Design review: a minibinder for a gammaproteobacterial sulfurtransferase

This site on a sulfurtransferase from Gammaproteobacteria mixes exposed hydrophobic side chains with hydroxyls, amides and charges of both signs. A binder has to cover the greasy parts while compensating any polar group it takes away from water.

Target sequence: MSSVMPPRNNEGFLEDPMLWSPAVAEQIASESGITLTEAHWEIIHMLRDFYAEHEMAPPAARFFVKAVKQAFGEEKGNSIYLMQLFPGTSAVKVACRIAGLPRPTNCL

Starting binder, a helical protein of 80 residues: SSAESLAEYSREIDQLYALLKRIAKERKGNRRIQKAYRKFLFYYFKAKRMIKQGKTLEEVLDDFDETVFYYEEIKKKVEQ

The two are predicted to dock like this:
Amino acid sequence: MSSVMPPRNNEGFLEDPMLWSPAVAEQIASESGITLTEAHWEIIHMLRDFYAEHEMAPPAARFFVKAVKQAFGEEKGNSIYLMQLFPGTSAVKVACRIAGLPRPTNCL
Amino acid sequence: SSAESLAEYSREIDQLYALLKRIAKERKGNRRIQKAYRKFLFYYFKAKRMIKQGKTLEEVLDDFDETVFYYEEIKKKVEQ
């Protein structure tokens, strides 16, 4: 049975990133038909490390791709790879929602 | 291999194009969608030309990134 889901806003983002857990991540991912694999978890943890360091959401879709490239190389740090892992309206938006982080900005 | 990834990525953007052709037709009156669609087409066809010219995956990645970016911009506008 799933854990109790912490409060989320109208777009499904956790209101408090400190209430996130791997179980919460799996529940949010399943809402989009995503089964979290090792490839997903390394991106999720990278995003949570970013938040712990900067206390802010990843700023934009292009920054997200660049950050993955710097952390994991071009084979993973490209938009096609990330869209395949986090399908939906926007890969960075989906990834941040699953990672329990605030909504990314729309800045380019 | 990089050649296999390039072919896979080329097929992925072909699927995005097929979807966006339908959306752009359904939303002909939406100027913001049409503008983003023209940007998508620019990078999509640029990537396809580079692939035909024998460019490597690394050489095309930036154009793949832009193609996906404008695909996502259109998807967001459809949700609004």

The binder meets the target with its first and third helices. None of these designs has been made or assayed, so all structures and binding effects are predictions. Each step modifies the working design, meaning the best one so far.

Step 1. E8A and E66W replace the binder's Glu8, hydrogen-bonded to target Gln84, and Glu66, salt-bridged to target Arg62. Computed binding goes down sharply, and the pair is dropped. No reliable bound structure emerges, plausibly because neither replacement can reproduce the polar link it displaces.

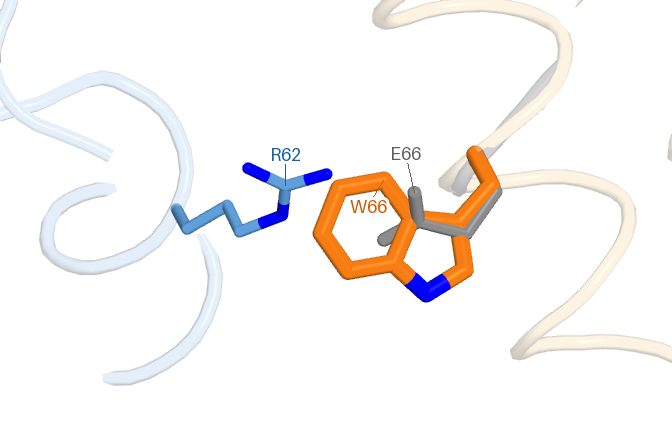
E66W overlaid on the earlier pose near target Arg62, with the old side chain gray, the new one orange and the target blue. Only one of the repeated predictions is pictured each time, with dashes for its possible hydrogen bonds; the text counts only contacts that most of the models share.

Step 2. E58K reverses a negative charge beside target Glu74, while L61I reshapes a leucine resting against target Glu74 and Asn78. The modelled interface deteriorates badly, so neither is kept. The binder's placement becomes uncertain. Isoleucine, branching next to the backbone, may fit this helical position poorly.

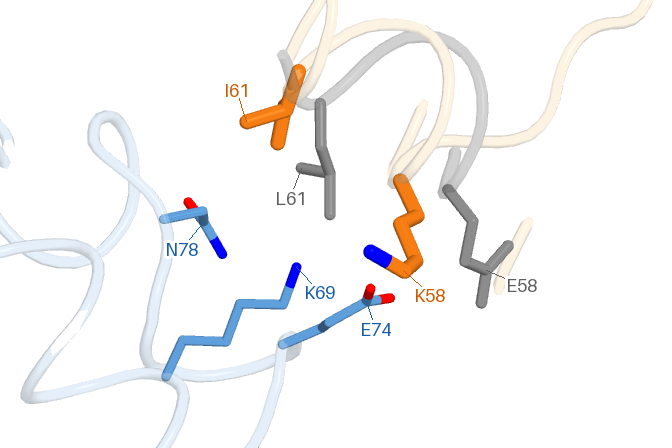
L61I and E58K on the earlier pose, with target Lys69, Glu74 and Asn78.

Step 3. E8D shortens the side chain reaching target Gln84, and V68L enlarges a valine nestled among target Ser79, Ile80 and Met83. Both are discarded as computed binding goes far down. No dependable complex results; leucine may crowd its niche, or aspartate may fall short.

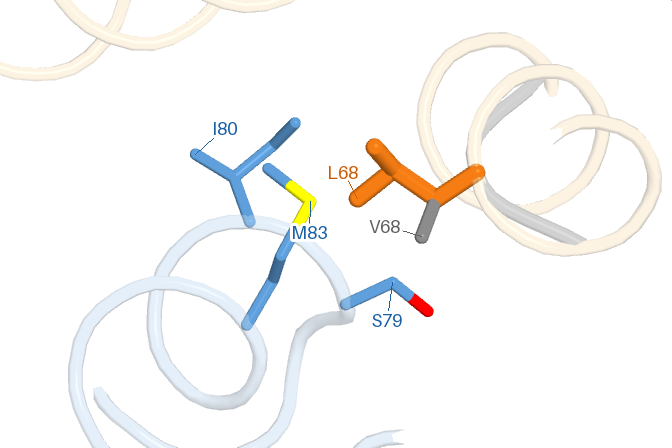
V68L on the earlier pose, with target Ser79, Ile80 and Met83.

Step 4. D65K replaces an aspartate hydrogen-bonded to the backbone and side chain of target Ser79, and E79D shortens a glutamate bonded to target Thr89. The modelled interface deteriorates severely, leaving the working design unchanged. Docking is unresolved, perhaps because two polar attachments are disturbed together.

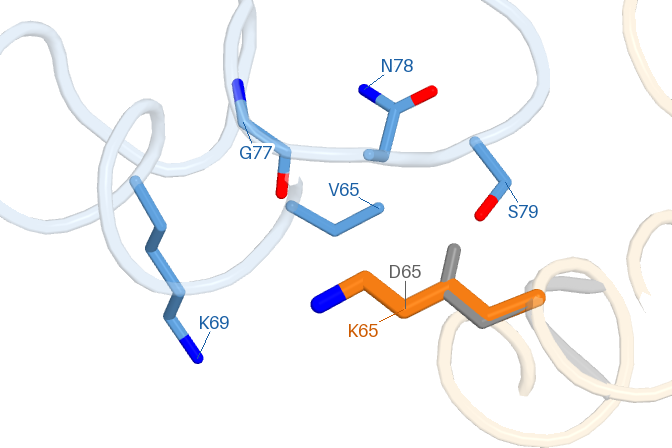
D65K on the earlier pose, near target Lys69, Asn78 and Ser79.

Step 5. V68Q puts an amide in place of the valine touching target Ser79, Ile80 and Met83. E72Q neutralizes a glutamate that touches target Ser90 and hydrogen-bonds to the Ala91 backbone. Computed binding goes down steeply, and both are set aside. There is no trustworthy model, but burying a polar group at position 68 is a likely cost.

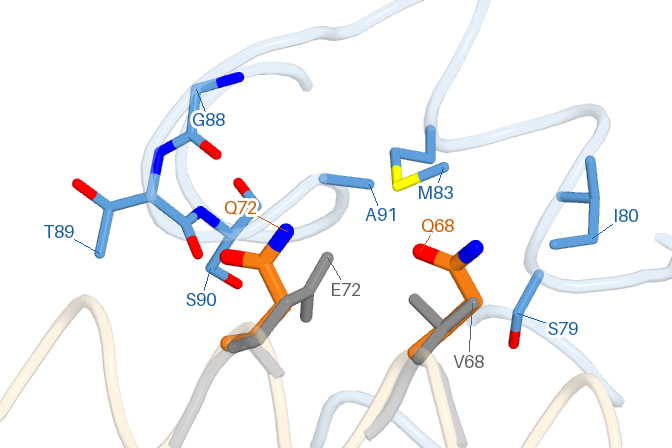
E72Q and V68Q on the earlier pose, with target Ile80, Met83, Ser90 and Ala91.

Step 6. E12I replaces a first-helix glutamate that lies against target Ile80 and hydrogen-bonds to Gln84, while K75M replaces a third-helix lysine against the target's loop residue Thr89. The modelled interface improves greatly, and this becomes the working design. Ile12 contacts Ile80 and Gln84, and Met75 stays on Thr89, although binder Lys76 leaves it. Nonpolar side chains are probably cheaper to bury here, but the credit cannot be divided.

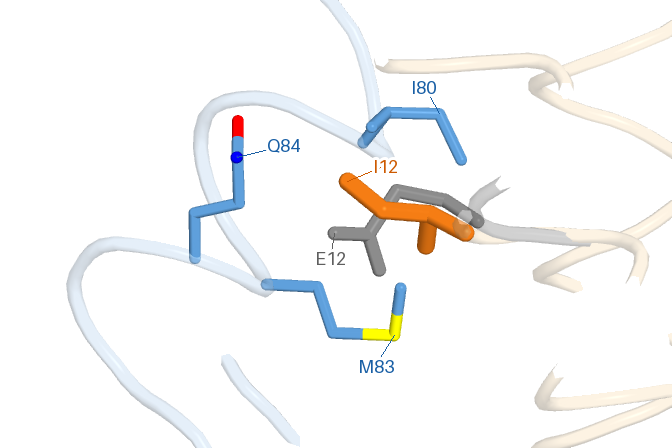
E12I beside target Ile80, Met83 and Gln84.

Step 7. I12V trims the isoleucine on target Ile80 and Gln84, and F69N removes a ring lying against target Arg62. Computed binding goes down heavily; the pair is rejected. Val12 reaches only Ile80 and Asn69 has no lasting partner. The lost coverage seems to outweigh a contact gained between binder Glu79 and target Thr89.

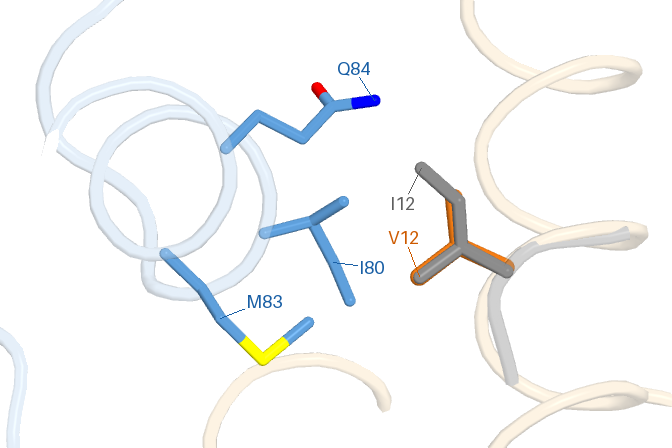
I12V beside target Ile80, Met83 and Gln84.

Step 8. K76A and K77I replace two third-helix lysines, the first grazing target Asn106 and the second making no persistent contact. Computed binding goes up, and both are carried forward. Neither new residue steadily touches the target, so contacts do not explain the gain.

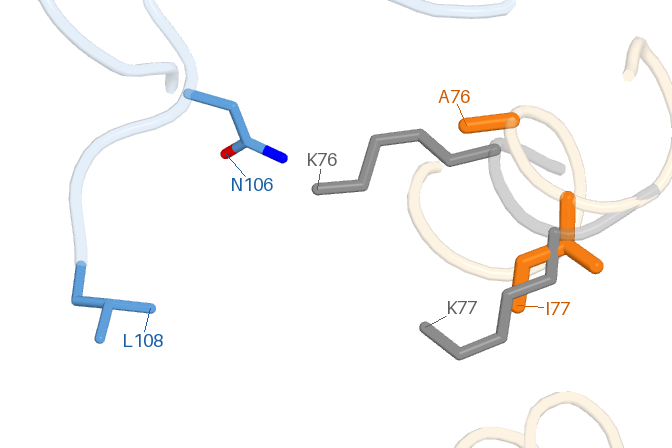
K76A and K77I, with target Asn106 and Leu108.

Step 9. E58K, now alone, replaces the glutamate close to target Glu74. The modelled interface improves, and the substitution joins the working design. Lys58 forms a salt bridge with Glu74, while binder Asp65 gains target Asn78 and binder Tyr71 loses target Met83. Turning repulsion into attraction is the likely benefit. This casts suspicion on L61I in step 2, although the background differs.

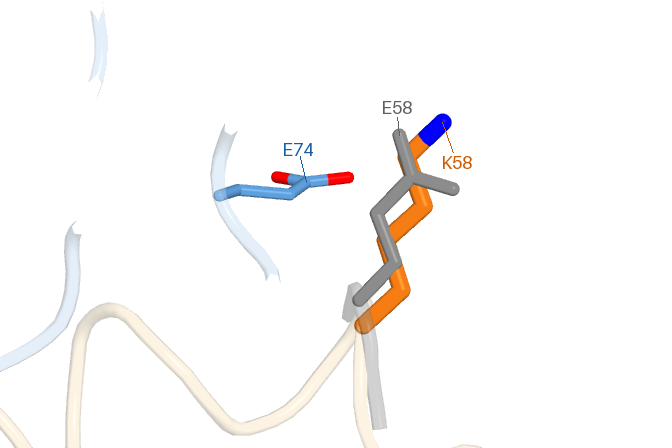
E58K beside target Glu74.

Step 10. Y9I exchanges a first-helix tyrosine resting on target Ile80, and E66Y exchanges the acid paired with target Arg62. Computed binding goes down a long way, and neither stays. The binder finds no convincing position, which could reflect the missing salt bridge, the smaller residue at position 9, or both.

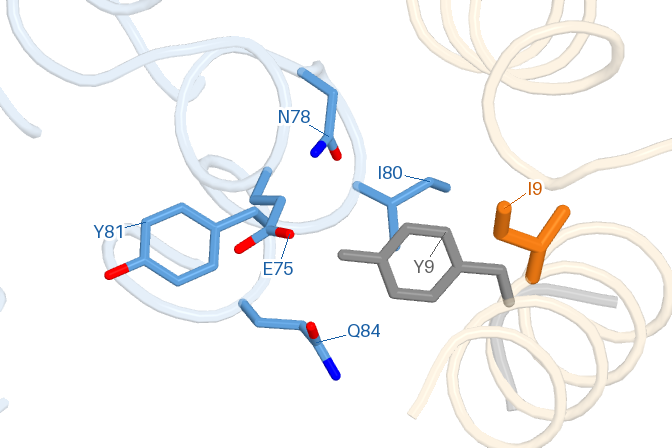
Y9I on the earlier pose, near target Asn78, Ile80 and Gln84.

Step 11. F64Q replaces a phenylalanine whose ring meets target Ile80 and whose backbone bonds to target Ser79; E66N removes the charge facing target Arg62. The modelled interface deteriorates drastically, and the working design stands. No bound arrangement is credible. Amides presumably supply neither the hydrophobic cover nor the charge pairing.

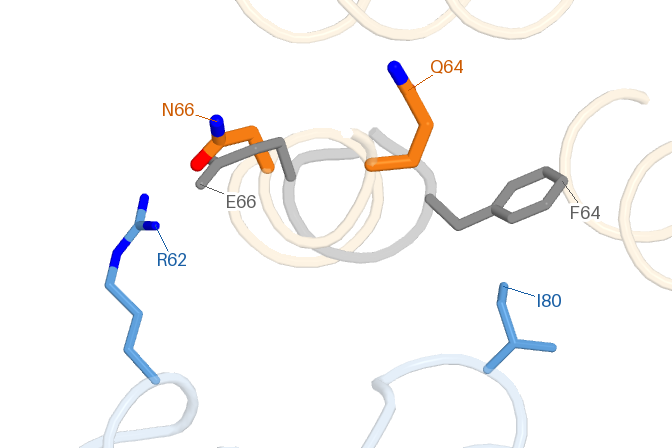
F64Q and E66N on the earlier pose, with target Arg62 and Ile80.

Step 12. F69S removes the ring covering target Ala61, Arg62 and Val65, and Y71W enlarges a tyrosine that only brushes target Met83 and Gly88. Computed binding goes down, so both are left behind. Trp71 reaches target Met83 and Thr89, but Ser69 holds nothing, and the salt bridge from binder Glu66 is among the contacts lost. Removing Phe69 probably costs more than tryptophan returns.

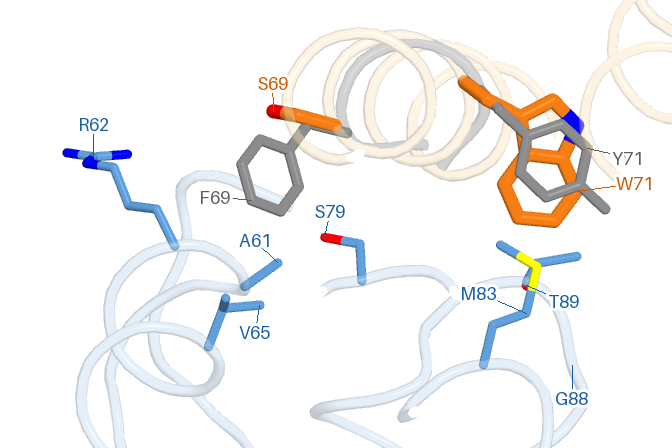
F69S and Y71W, with target Ala61, Arg62, Val65, Met83 and Thr89.

Step 13. I12L shifts the branch of the side chain on target Ile80 and Gln84, and L61Y replaces the leucine against target Glu74 and Asn78. The modelled interface deteriorates, and the pair is not adopted. Both positions keep their partners and Leu12 adds target Met83, while binder Asp65 loses Asn78. These contacts offer no clear explanation.

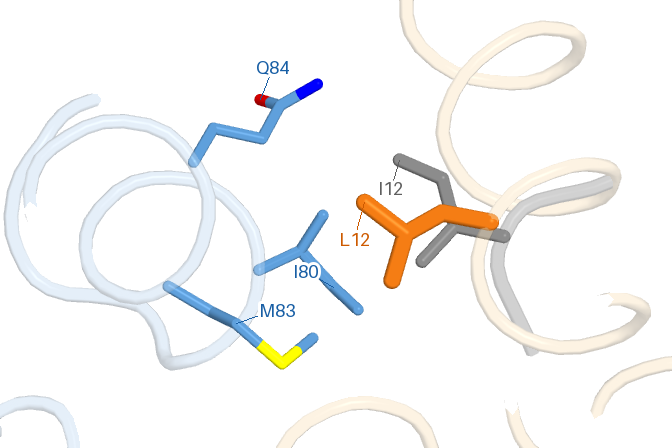
I12L beside target Ile80, Met83 and Gln84.

Step 14. E4Q changes a glutamate with no regular target partner, and F64Q again replaces the ring on target Ile80. Computed binding goes down markedly; neither is retained. The complex cannot be placed with confidence. Since position 4 lies outside the interface, losing Phe64 is the likelier cause.

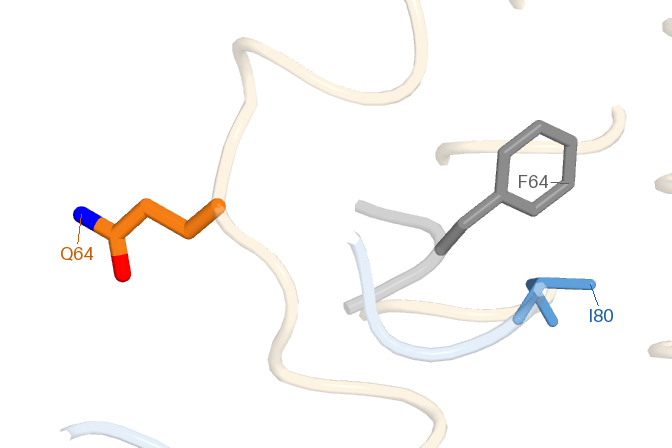
F64Q on the earlier pose, beside target Ile80.

Step 15. D65M replaces the aspartate touching target Asn78 and hydrogen-bonded to Ser79. E72Y replaces the glutamate against target Thr89 and Ser90, bonded to the Ala91 backbone. The modelled interface improves, and both enter the working design. Met65 keeps Asn78 and bonds to Ser79 through its own backbone, while Tyr72 spans target Ala61, Met83, Thr89 and Ser90. Broader packing with less buried charge may repay the lost side-chain hydrogen bonds.

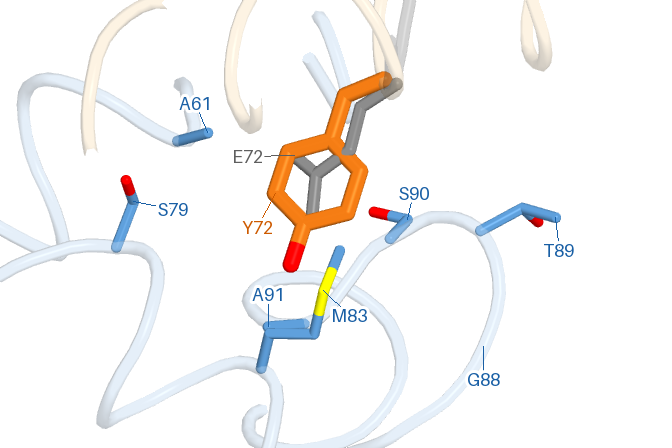
E72Y among target Ala61, Met83, Thr89 and Ser90.

Step 16. F64I and Y72Q remove two rings, one on target Ile80 and one stretching from target Ala61 and Met83 to the Thr89 loop. Computed binding goes far down, and the rings are restored. The predicted placement is unreliable; smaller side chains may leave either patch uncovered.

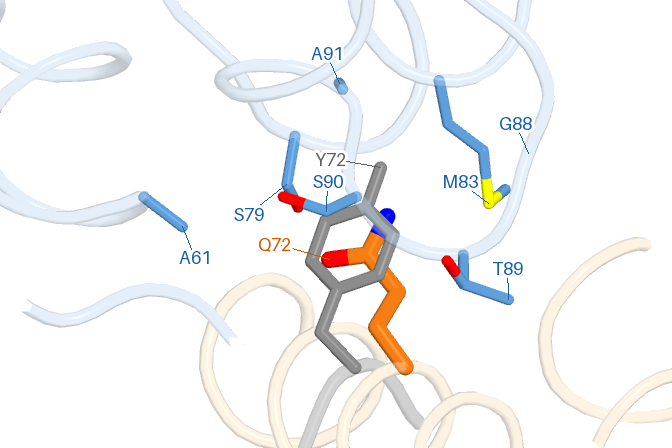
Y72Q on the earlier pose, with target Ala61, Met83, Thr89 and Ser90.

Step 17. Y72E alone returns the tyrosine on target Ala61, Met83, Thr89 and Ser90 to glutamate. The modelled interface deteriorates greatly, so tyrosine stays. No well-defined complex remains, which shows that Tyr72 matters to the prediction in this background. Glutamate was tolerated alongside binder Asp65, suggesting that the two positions depend on each other.

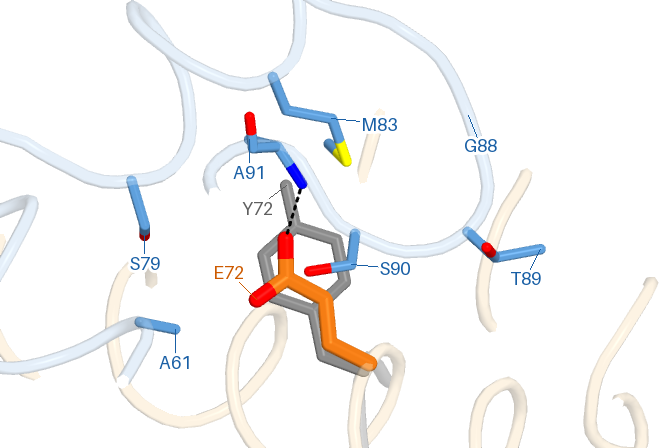
Y72E on the earlier pose, with target Ala61, Met83, Ser90 and Ala91.

Step 18. Y9W enlarges the ring on target Ile80 and Gln84, and F69Q replaces the one on target Ala61, Arg62, Val65 and Ser79. Computed binding goes down sharply, and both are abandoned. The binder has no settled position. Loss of Phe69 would fit steps 7 and 12, though tryptophan may also be too bulky.

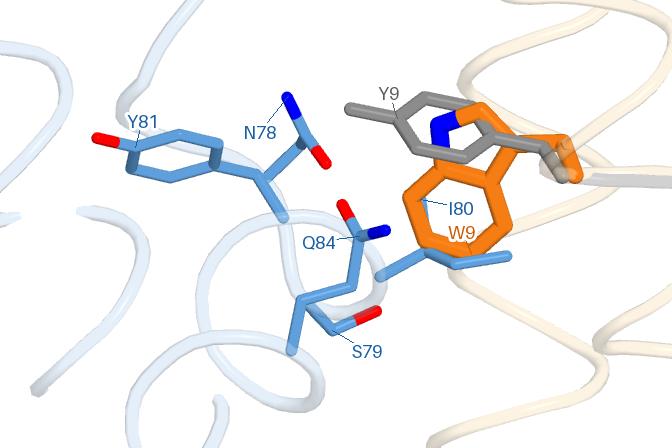
Y9W on the earlier pose, near target Ile80, Tyr81 and Gln84.

Step 19. I13L alters an isoleucine that just reaches target Ile80, and M75T shortens the methionine on target Thr89. The modelled interface deteriorates severely, and neither is taken up. Leu13 now rests on Ile80 and Thr75 hydrogen-bonds to the Thr89 backbone, but binder Phe64 loses Ile80. Leucine may displace that ring, or threonine may suit the helix less well than methionine.

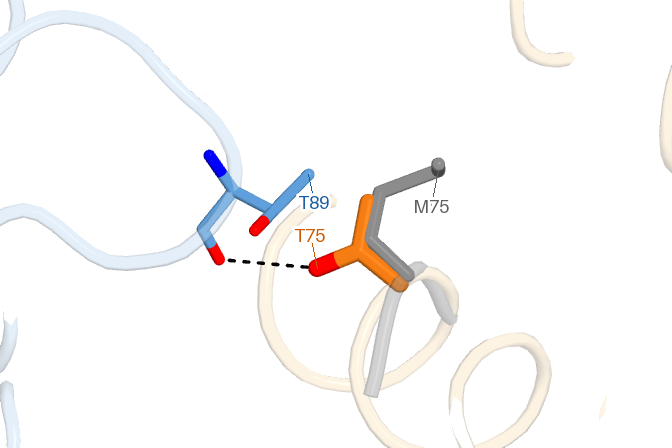
M75T beside target Thr89.

The best design overall is that of step 15, carrying E12I, E58K, D65M, E72Y, K75M, K76A and K77I. Its computed binding is far above the start's, and its interface is predicted with confidence.

Final sequence: SSAESLAEYSRIIDQLYALLKRIAKERKGNRRIQKAYRKFLFYYFKAKRMIKQGKTLKEVLDDFMETVFYYYEIMAIVEQ

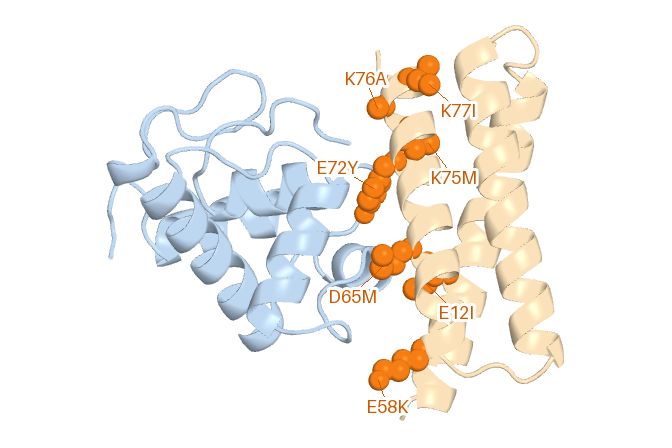
The final complex, with the target pale blue, the binder pale orange and side chains that differ from the start as orange spheres.

The predictions favor hydrophobic cover over target Ile80 and Met83, supplied by binder Tyr9, Ile12, Leu16, Phe64, Val68 and Tyr71. They also favor a phenylalanine at binder position 69 over target Ala61, Arg62 and Val65, and a tyrosine at 72 reaching the target's Thr89 loop, accompanied by methionines at 65 and 75. Around this patch, the preferred designs keep binder Leu61 against target Asn78, an acid at 66 for target Arg62, and Glu79 for target Thr89. Lysine is favored over glutamate at 58, near target Glu74, although that salt bridge is not evident in the final model.

The models argue against polar replacements for the binder's rings at 64, 69 and 72, removing the charge at 66, and altering size or branching at 12, 61 and 68. Only Lys58 and Tyr72 are supported by single substitutions; the other preferences are inferred from paired changes and modelled contacts.